The target is a Nudix hydrolase domain-containing protein from Gemmatimonadota.

Target sequence: MSHSPFRIQVTRRRKKNRKSQPRAQRETSAGGVVFRRGPDGHVRFLLIRDSYKNWGFPKGHLESNEPPADAARREVTEETGLNELVLHGPIKVIDWYFRFRGKTIHKYCHFFLFESRRGEPVPEEAEGITACVWHPFDEAQQVVSYDNARDVLQQAAEMQQALVQA

Starting minibinder sequence: SNDFETVFTYRGEEIELDDDEIRALVRRRYRQPRRLLPGFSSAEQMVDFVMTSLNRGDFELEVGDERDTSAAGQLARILAFILDELRQ

Predicted complex (target, then binder):
Amino acid sequence: MSHSPFRIQVTRRRKKNRKSQPRAQRETSAGGVVFRRGPDGHVRFLLIRDSYKNWGFPKGHLESNEPPADAARREVTEETGLNELVLHGPIKVIDWYFRFRGKTIHKYCHFFLFESRRGEPVPEEAEGITACVWHPFDEAQQVVSYDNARDVLQQAAEMQQALVQA
Amino acid sequence: SNDFETVFTYRGEEIELDDDEIRALVRRRYRQPRRLLPGFSSAEQMVDFVMTSLNRGDFELEVGDERDTSAAGQLARILAFILDELRQ
């Protein structure tokens, strides 16, 4: 039995004139960029692969009243099994708008820098994670699938380097 | 011209983008020449390809074989990538 490919349905329509709109619904996620210094002294960044073979960072929606940094830590642990994480601070927030089922949605994702010193990451299959791999920065920049993740990684590496030189 | 909205149904979600948003996403992805798909020499040529394709009306694409160099296959690769990035 062959695998079914995914399909994109494209429906095109002329815009209507709108002078005001309801406030956008907010969806907030948080994620973590995790680094580790190996026994060779080199820093590596953790990338995860989803079930669509795209590489990125662990992330997910906030729970009720959950601060974004706590959500980022929780999502890293849930998706990779890494438990001992040192928070070094926020990297950036990315945001965008789209429409879903007639509602305007403003999505935010907060990214934080974590250091992991021990434990082996294990991809959590129940979360759709199929691989966890450590990469040096230059390789990680080539492996990440999306430009927004690549931008986050760049800033994470700058933050990590500032920690060493301080 | 930003007179149209396009609704993409992909992986169980509907995402609506206007033409300016689509152009920006395609330009951003393909700004680097090494990312260009076979047969394209610039990001703007890829933007033109996408917008010309969308102006043909409603249709459906199969997202599959990375080796597919047909117009439909290349369009599917471009759209799947930008839609997956938004779903992040």

All structures and binding effects described here are computed from modelled interfaces, not measured.

The first mutant makes the binder replacements Arg29→Phe and Arg87→Leu, and it ranks far higher than the starting design. In helix 1, Arg29 forms a salt bridge with target Asp147 but lies near the like charge of target Arg150; Phe29 makes no steady contact. Position 87, in helix 3, only grazes the target either way. Binder Arg28 now pairs with target Asp147. Relief of charge repulsion may help, though neither replacement can be credited alone. This mutant becomes the parent sequence.

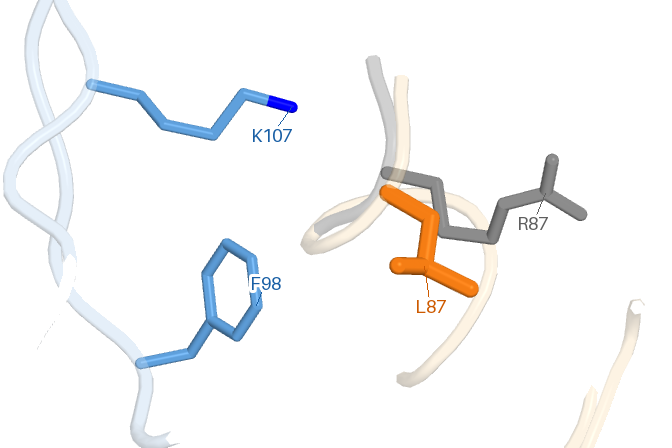
Arg87→Leu near target Phe98 and Lys107, with the old side chain gray, the new one orange and target residues blue. Each close-up shows one of several predicted models, with close polar atoms joined by dashes; the text goes by what most predictions agree on, which may be fewer bonds.

With Phe8→Lys and Ile15→Val, predicted affinity is far lower. In the parent sequence, Phe8 of strand 1 rests on target Ile8 and Val10, and Ile15 of strand 2 meets target Phe98. The mutant cannot be placed reliably on the target. Adding a charge to one nonpolar contact while trimming another is a plausible cause.

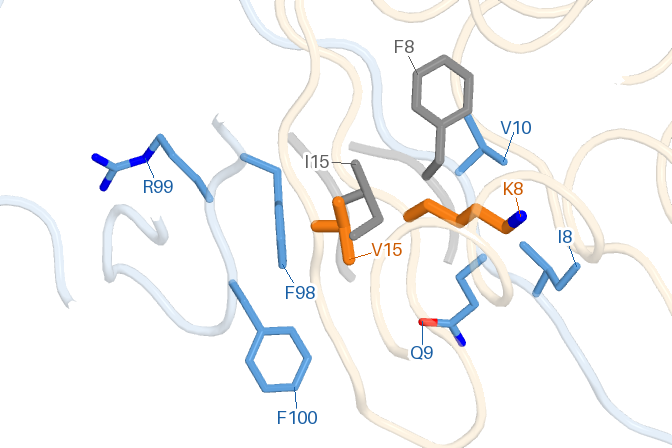
Phe8→Lys and Ile15→Val beside target Ile8, Val10 and Phe98.

Thr6→Ser with Gln88→Glu ranks far lower than the parent sequence. Serine preserves the hydrogen bond from strand 1 to target Arg12. At the binder's C-terminus, glutamate gains a salt bridge with target Lys59 but gives up glutamine's packing against target Trp96 and Tyr146 and its hydrogen bond to target Asn148. The new charge pair may be poor compensation for these losses.

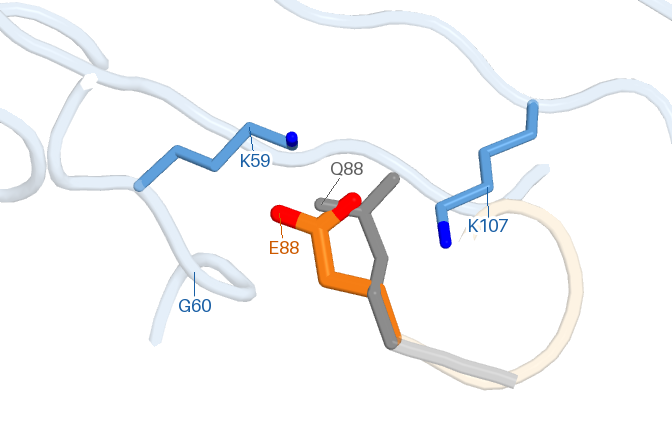
Gln88→Glu near target Lys59 and Lys107, with the old binder laid onto the new pose.

A mutant carrying Tyr10→Phe and Glu85→Arg is predicted to bind far worse. Either ring at position 10 in strand 1 lies against target Ile8. In helix 3, Glu85 hydrogen-bonds to the backbone of target Asp147 and Asn148. Arginine, whose side chain cannot accept bonds from backbone NH groups, loses these and brings positive charge near target Lys59, making it the likelier cause.

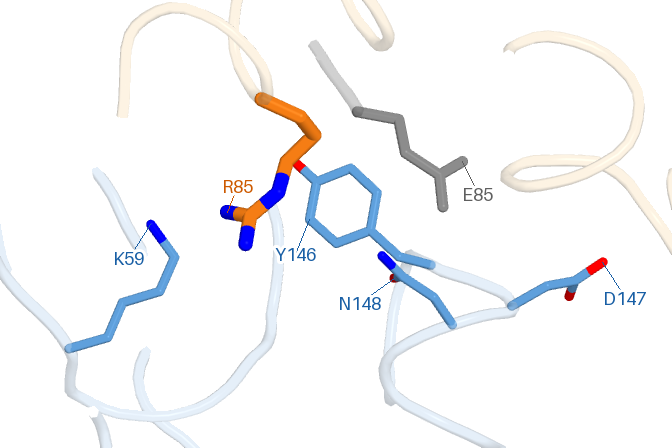
Glu85→Arg among target Lys59, Tyr146, Asp147 and Asn148.

Phe4→Tyr and Leu86→Ile together leave predicted affinity about the same. In strand 1, tyrosine lies along target Arg12, Arg13 and Arg14, as phenylalanine does. In helix 3, isoleucine keeps the backbone hydrogen bond to target Trp96 and the contact with target Phe98. These conservative replacements appear tolerated, but they are not carried forward.

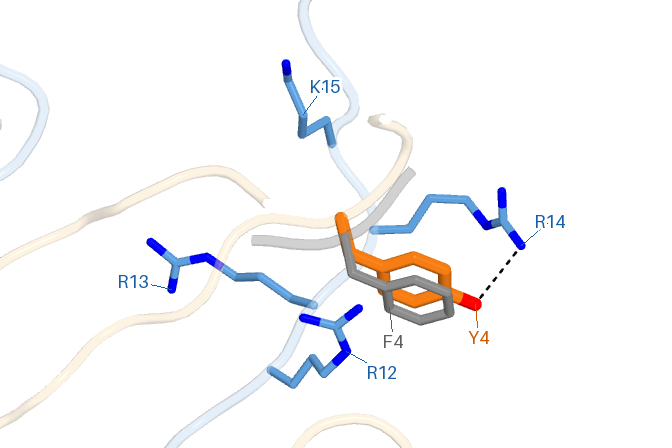
Phe4→Tyr alongside target Arg12, Arg13 and Arg14.

Combining Asn55→Asp with Leu61→Tyr gives a mutant that ranks far lower. Position 55, in helix 2, exchanges a hydrogen bond to target Arg12 for a salt bridge, while position 61, in strand 3, keeps its backbone pairing with target Ile8. These contacts do not explain the drop. The bulkier tyrosine may disturb the binder's packing, and elsewhere binder Arg28 and Glu85 lose their bonds to target Asp147.

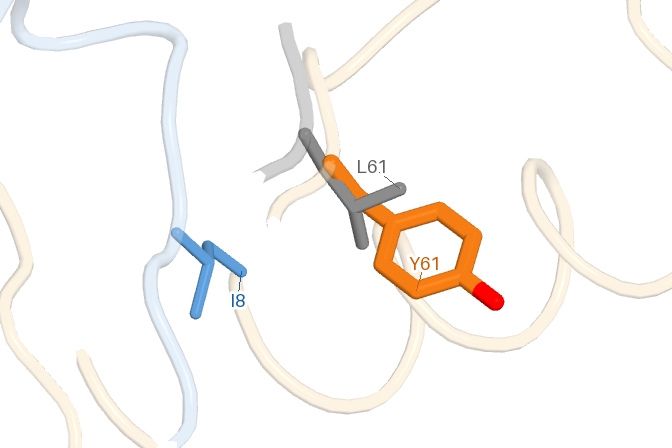
Leu61→Tyr next to target Ile8.

The mutant with Glu5→Gly and Gln32→Met is predicted to bind better. Glycine gives up a salt bridge to target Arg13 but maintains strand 1's backbone pairing with it, and binder Val7 now touches that arginine. In the loop after helix 1, Gln32 hydrogen-bonds to target Asp147 and Arg150, whereas methionine lies against both and reaches target Tyr146. A flexible nonpolar side chain may suit this patch, although its effect is not isolated. Both replacements enter the parent sequence.

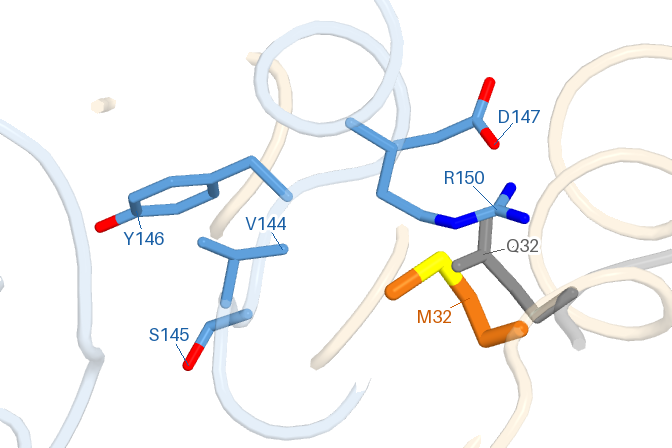
Gln32→Met beside target Tyr146, Asp147 and Arg150.

Asn2→Asp with Phe4→Glu ranks lower than this new parent sequence. Near the N-terminus, Asn2 leans on target Arg14, which aspartate scarcely reaches. Glu4 forms a salt bridge with target Arg12 but lacks the ring's contact with target Arg14. Since tyrosine appears tolerated here, a broad aromatic face may serve these arginines better than an opposite charge.

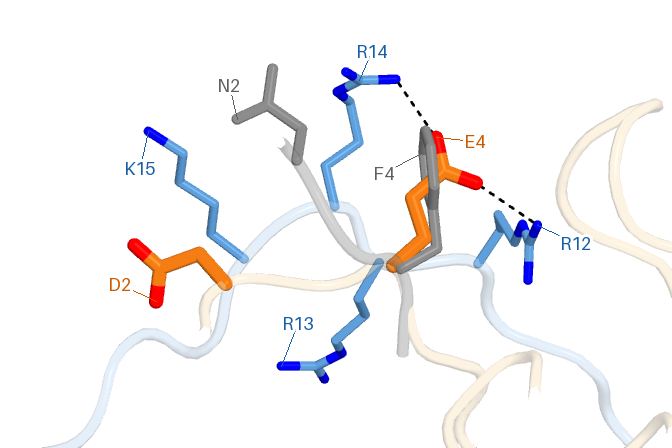
Phe4→Glu and Asn2→Asp along target Arg12 to Lys15.

For Met51→Glu with Asp84→Tyr, predicted affinity is far lower. Met51, in helix 2, only brushes target Arg12, and glutamate finds no lasting partner. In helix 3, Asp84 hydrogen-bonds to target Asn54, while tyrosine lies against target Asp50 instead. Losing that small polar anchor may matter, as may the new charge in helix 2.

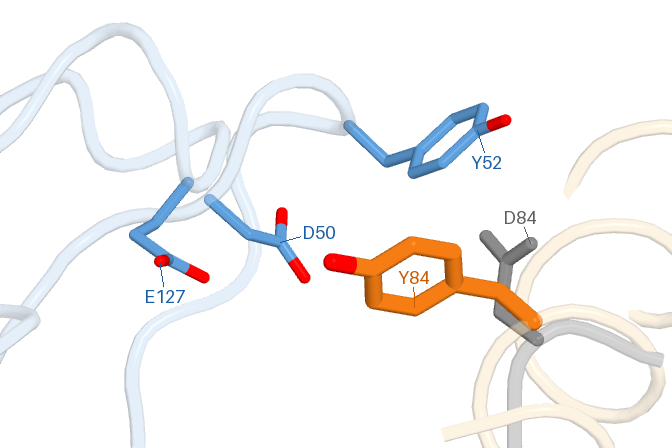
Asp84→Tyr near target Asp50, Tyr52 and Glu127, with the old binder laid onto the new pose.

The replacements Glu16→Asp and Glu85→Arg yield a mutant predicted to bind far worse. Glu16 joins strand 2 to target Arg99 through backbone hydrogen bonding; Asp16 instead pairs with target Arg13, and binder Ile15 leaves target Phe98. Arg85 still touches target Tyr146 but again loses the bonds to the neighbouring target backbone. The repetition points to position 85, though the rearranged strand may contribute.

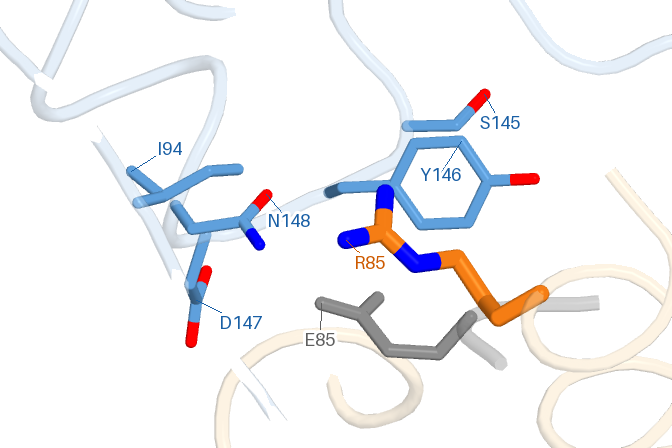
Glu85→Arg near target Tyr146, Asp147 and Asn148.

Tyr10→Glu paired with Phe81→Lys ranks far lower. In the parent sequence, Tyr10 covers target Ile8, while Phe81 of helix 3 makes only glancing contact with target Ser145 and Asp147. No dependable model of the mutant complex emerges. Exchanging both rings for charges could spoil nonpolar packing at the interface, within the binder, or both.

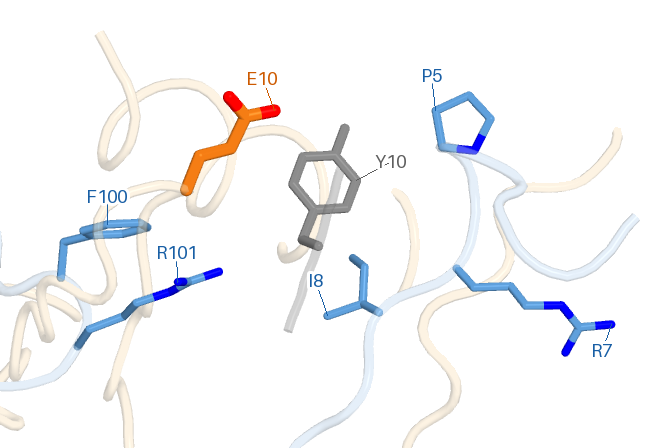
Tyr10→Glu near target Ile8 and Phe100, with the mutant laid onto the earlier design's pose.

With Leu61→Ile and Ala80→Asp, the binder is predicted to bind far worse. Ile61 retains the backbone pairing with target Ile8. Ala80, in helix 3, lightly touches the same residue, and aspartate also skims target His3 and Phe6. A carboxylate may be costly in these largely nonpolar surroundings, and the β-branched isoleucine may fit less well than leucine.

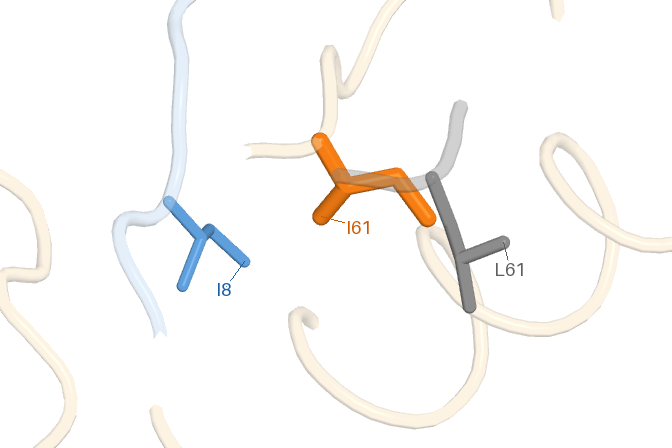
Leu61→Ile next to target Ile8.

A mutant bearing Arg28→Leu and Leu61→Asp ranks far lower. Leucine cannot keep the salt bridge from helix 1 to target Asp147 and settles against target Trp96 and Asn148, while binder Met32 and Pro33 leave target Arg150. Asp61 still pairs with the backbone of target Ile8. That bond survives every replacement tried at position 61, so any preference for leucine probably reflects packing within the binder.

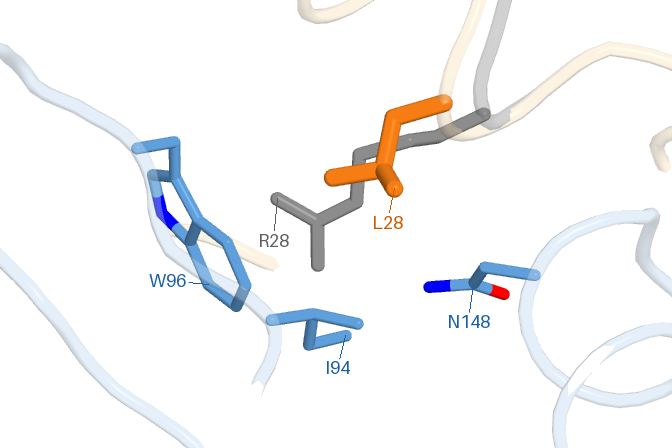
Arg28→Leu near target Trp96 and Asn148, with the old binder laid onto the new pose.

When Leu54→Ile accompanies Glu85→Asp, predicted affinity is far lower. Leu54, in helix 2, lies against target Arg12 in the parent sequence, but the mutant's placement is too uncertain to assign contacts. Aspartate keeps the charge of Glu85 yet is one methylene shorter, so it may fall short of the backbone of target Asp147 and Asn148. Isoleucine's weaker preference for helices could also contribute.

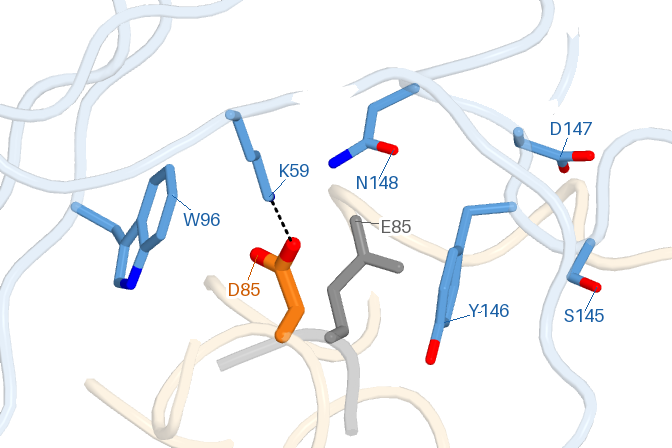
Glu85→Asp among target Lys59, Tyr146, Asp147 and Asn148.

Glu13→Lys with Phe59→Ile is predicted to bind worse. Position 13, in strand 2, touches target Phe100 with either charge. In strand 3, Ile59 keeps both the backbone pairing and the side-chain contact with target Val10. These unchanged partners leave the result unexplained, although isoleucine offers less surface and lysine adds positive charge beside an arginine-rich stretch of the target.

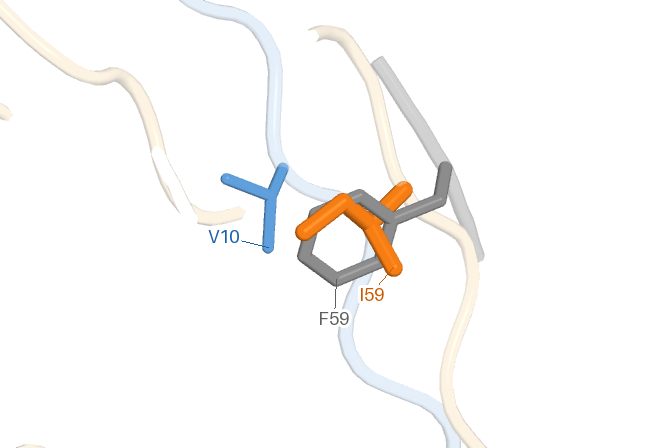
Phe59→Ile beside target Val10.

Introducing Thr9→Leu and Leu79→Met makes the binder rank far lower. Leu9, in strand 1, pairs with and touches target Gln9 as threonine does. In helix 3, Leu79 grazes target Ile8 and Val10, and methionine only the former. Such small differences do not account for so large a drop; threonine's preference for strands or leucine's fit within the binder may be involved.

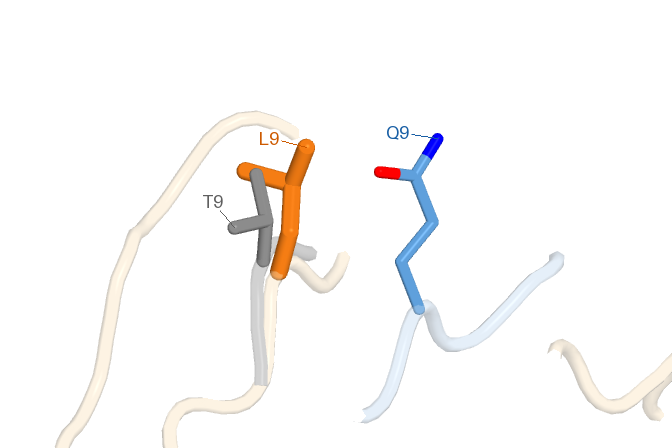
Thr9→Leu beside target Gln9.

For the mutant with Gly12→Asp and Val63→Ile, predicted affinity is lower. Both positions lie in loops. Residue 12 hardly reaches target Arg101 in either form, and Ile63 keeps valine's backbone bond to target Phe6 and its packing against target Phe6 and Ile8. The local contacts offer no clear cause, but the turn between strands 1 and 2 may favor glycine's flexibility.

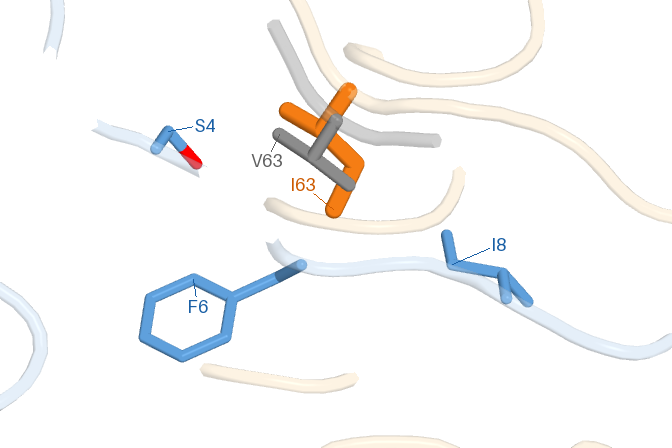
Val63→Ile near target Phe6 and Ile8.

The best design overall carries Glu5→Gly, Arg29→Phe, Gln32→Met and Arg87→Leu. It ranks far higher than the starting design, and its interface is modelled with confidence.

Final sequence: SNDFGTVFTYRGEEIELDDDEIRALVRRFYRMPRRLLPGFSSAEQMVDFVMTSLNRGDFELEVGDERDTSAAGQLARILAFILDELLQ

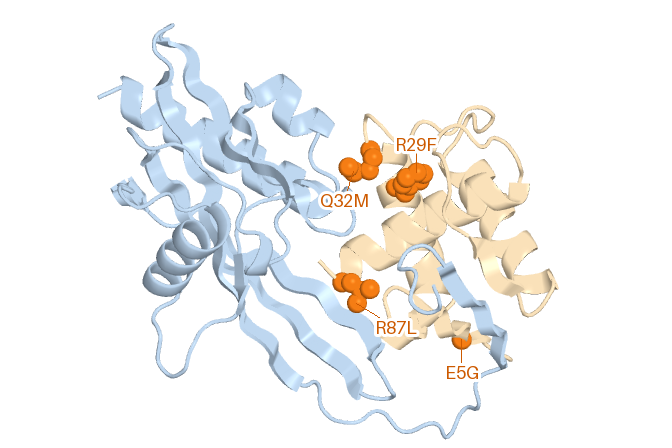
The final complex, with the target pale blue, the binder pale orange and the side chains that differ from the start as orange spheres.

The predictions favor a binder that holds the target's N-terminal segment, from Phe6 to Lys15, by backbone pairing with strands 1 and 3 and their adjoining loops. Target Phe6, Ile8 and Val10 are met by aromatic or aliphatic side chains at binder positions 8, 10, 59, 63 and 83. The basic stretch that follows suits an aromatic ring at binder position 4, with binder Thr6, Asp19, Leu54 and Asn55 gathered around target Arg12. On strand 2, binder Ile15 and the backbone of Glu16 engage target Phe98 and Arg99.

Around target Tyr146 to Arg150, the favored binder has glutamate at 85 to reach the target backbone, glutamine at 88, and arginine at 28, whose salt bridge to target Asp147 disappears in many lower-ranking mutants. Binder Asp84 adds a polar link to target Asn54. Nonpolar residues at binder positions 29, 32 and 87 and glycine at 5 accompany the predicted gains, although paired replacements leave their individual shares uncertain.

The predictions disfavor mutants that put charges at nonpolar binder positions such as 8, 10, 61 and 80, shorten Glu85 or reverse its charge, or replace Leu61. A new salt bridge is not enough to recommend a replacement, since mutants that gain one at binder position 4, 16, 55 or 88 all rank lower.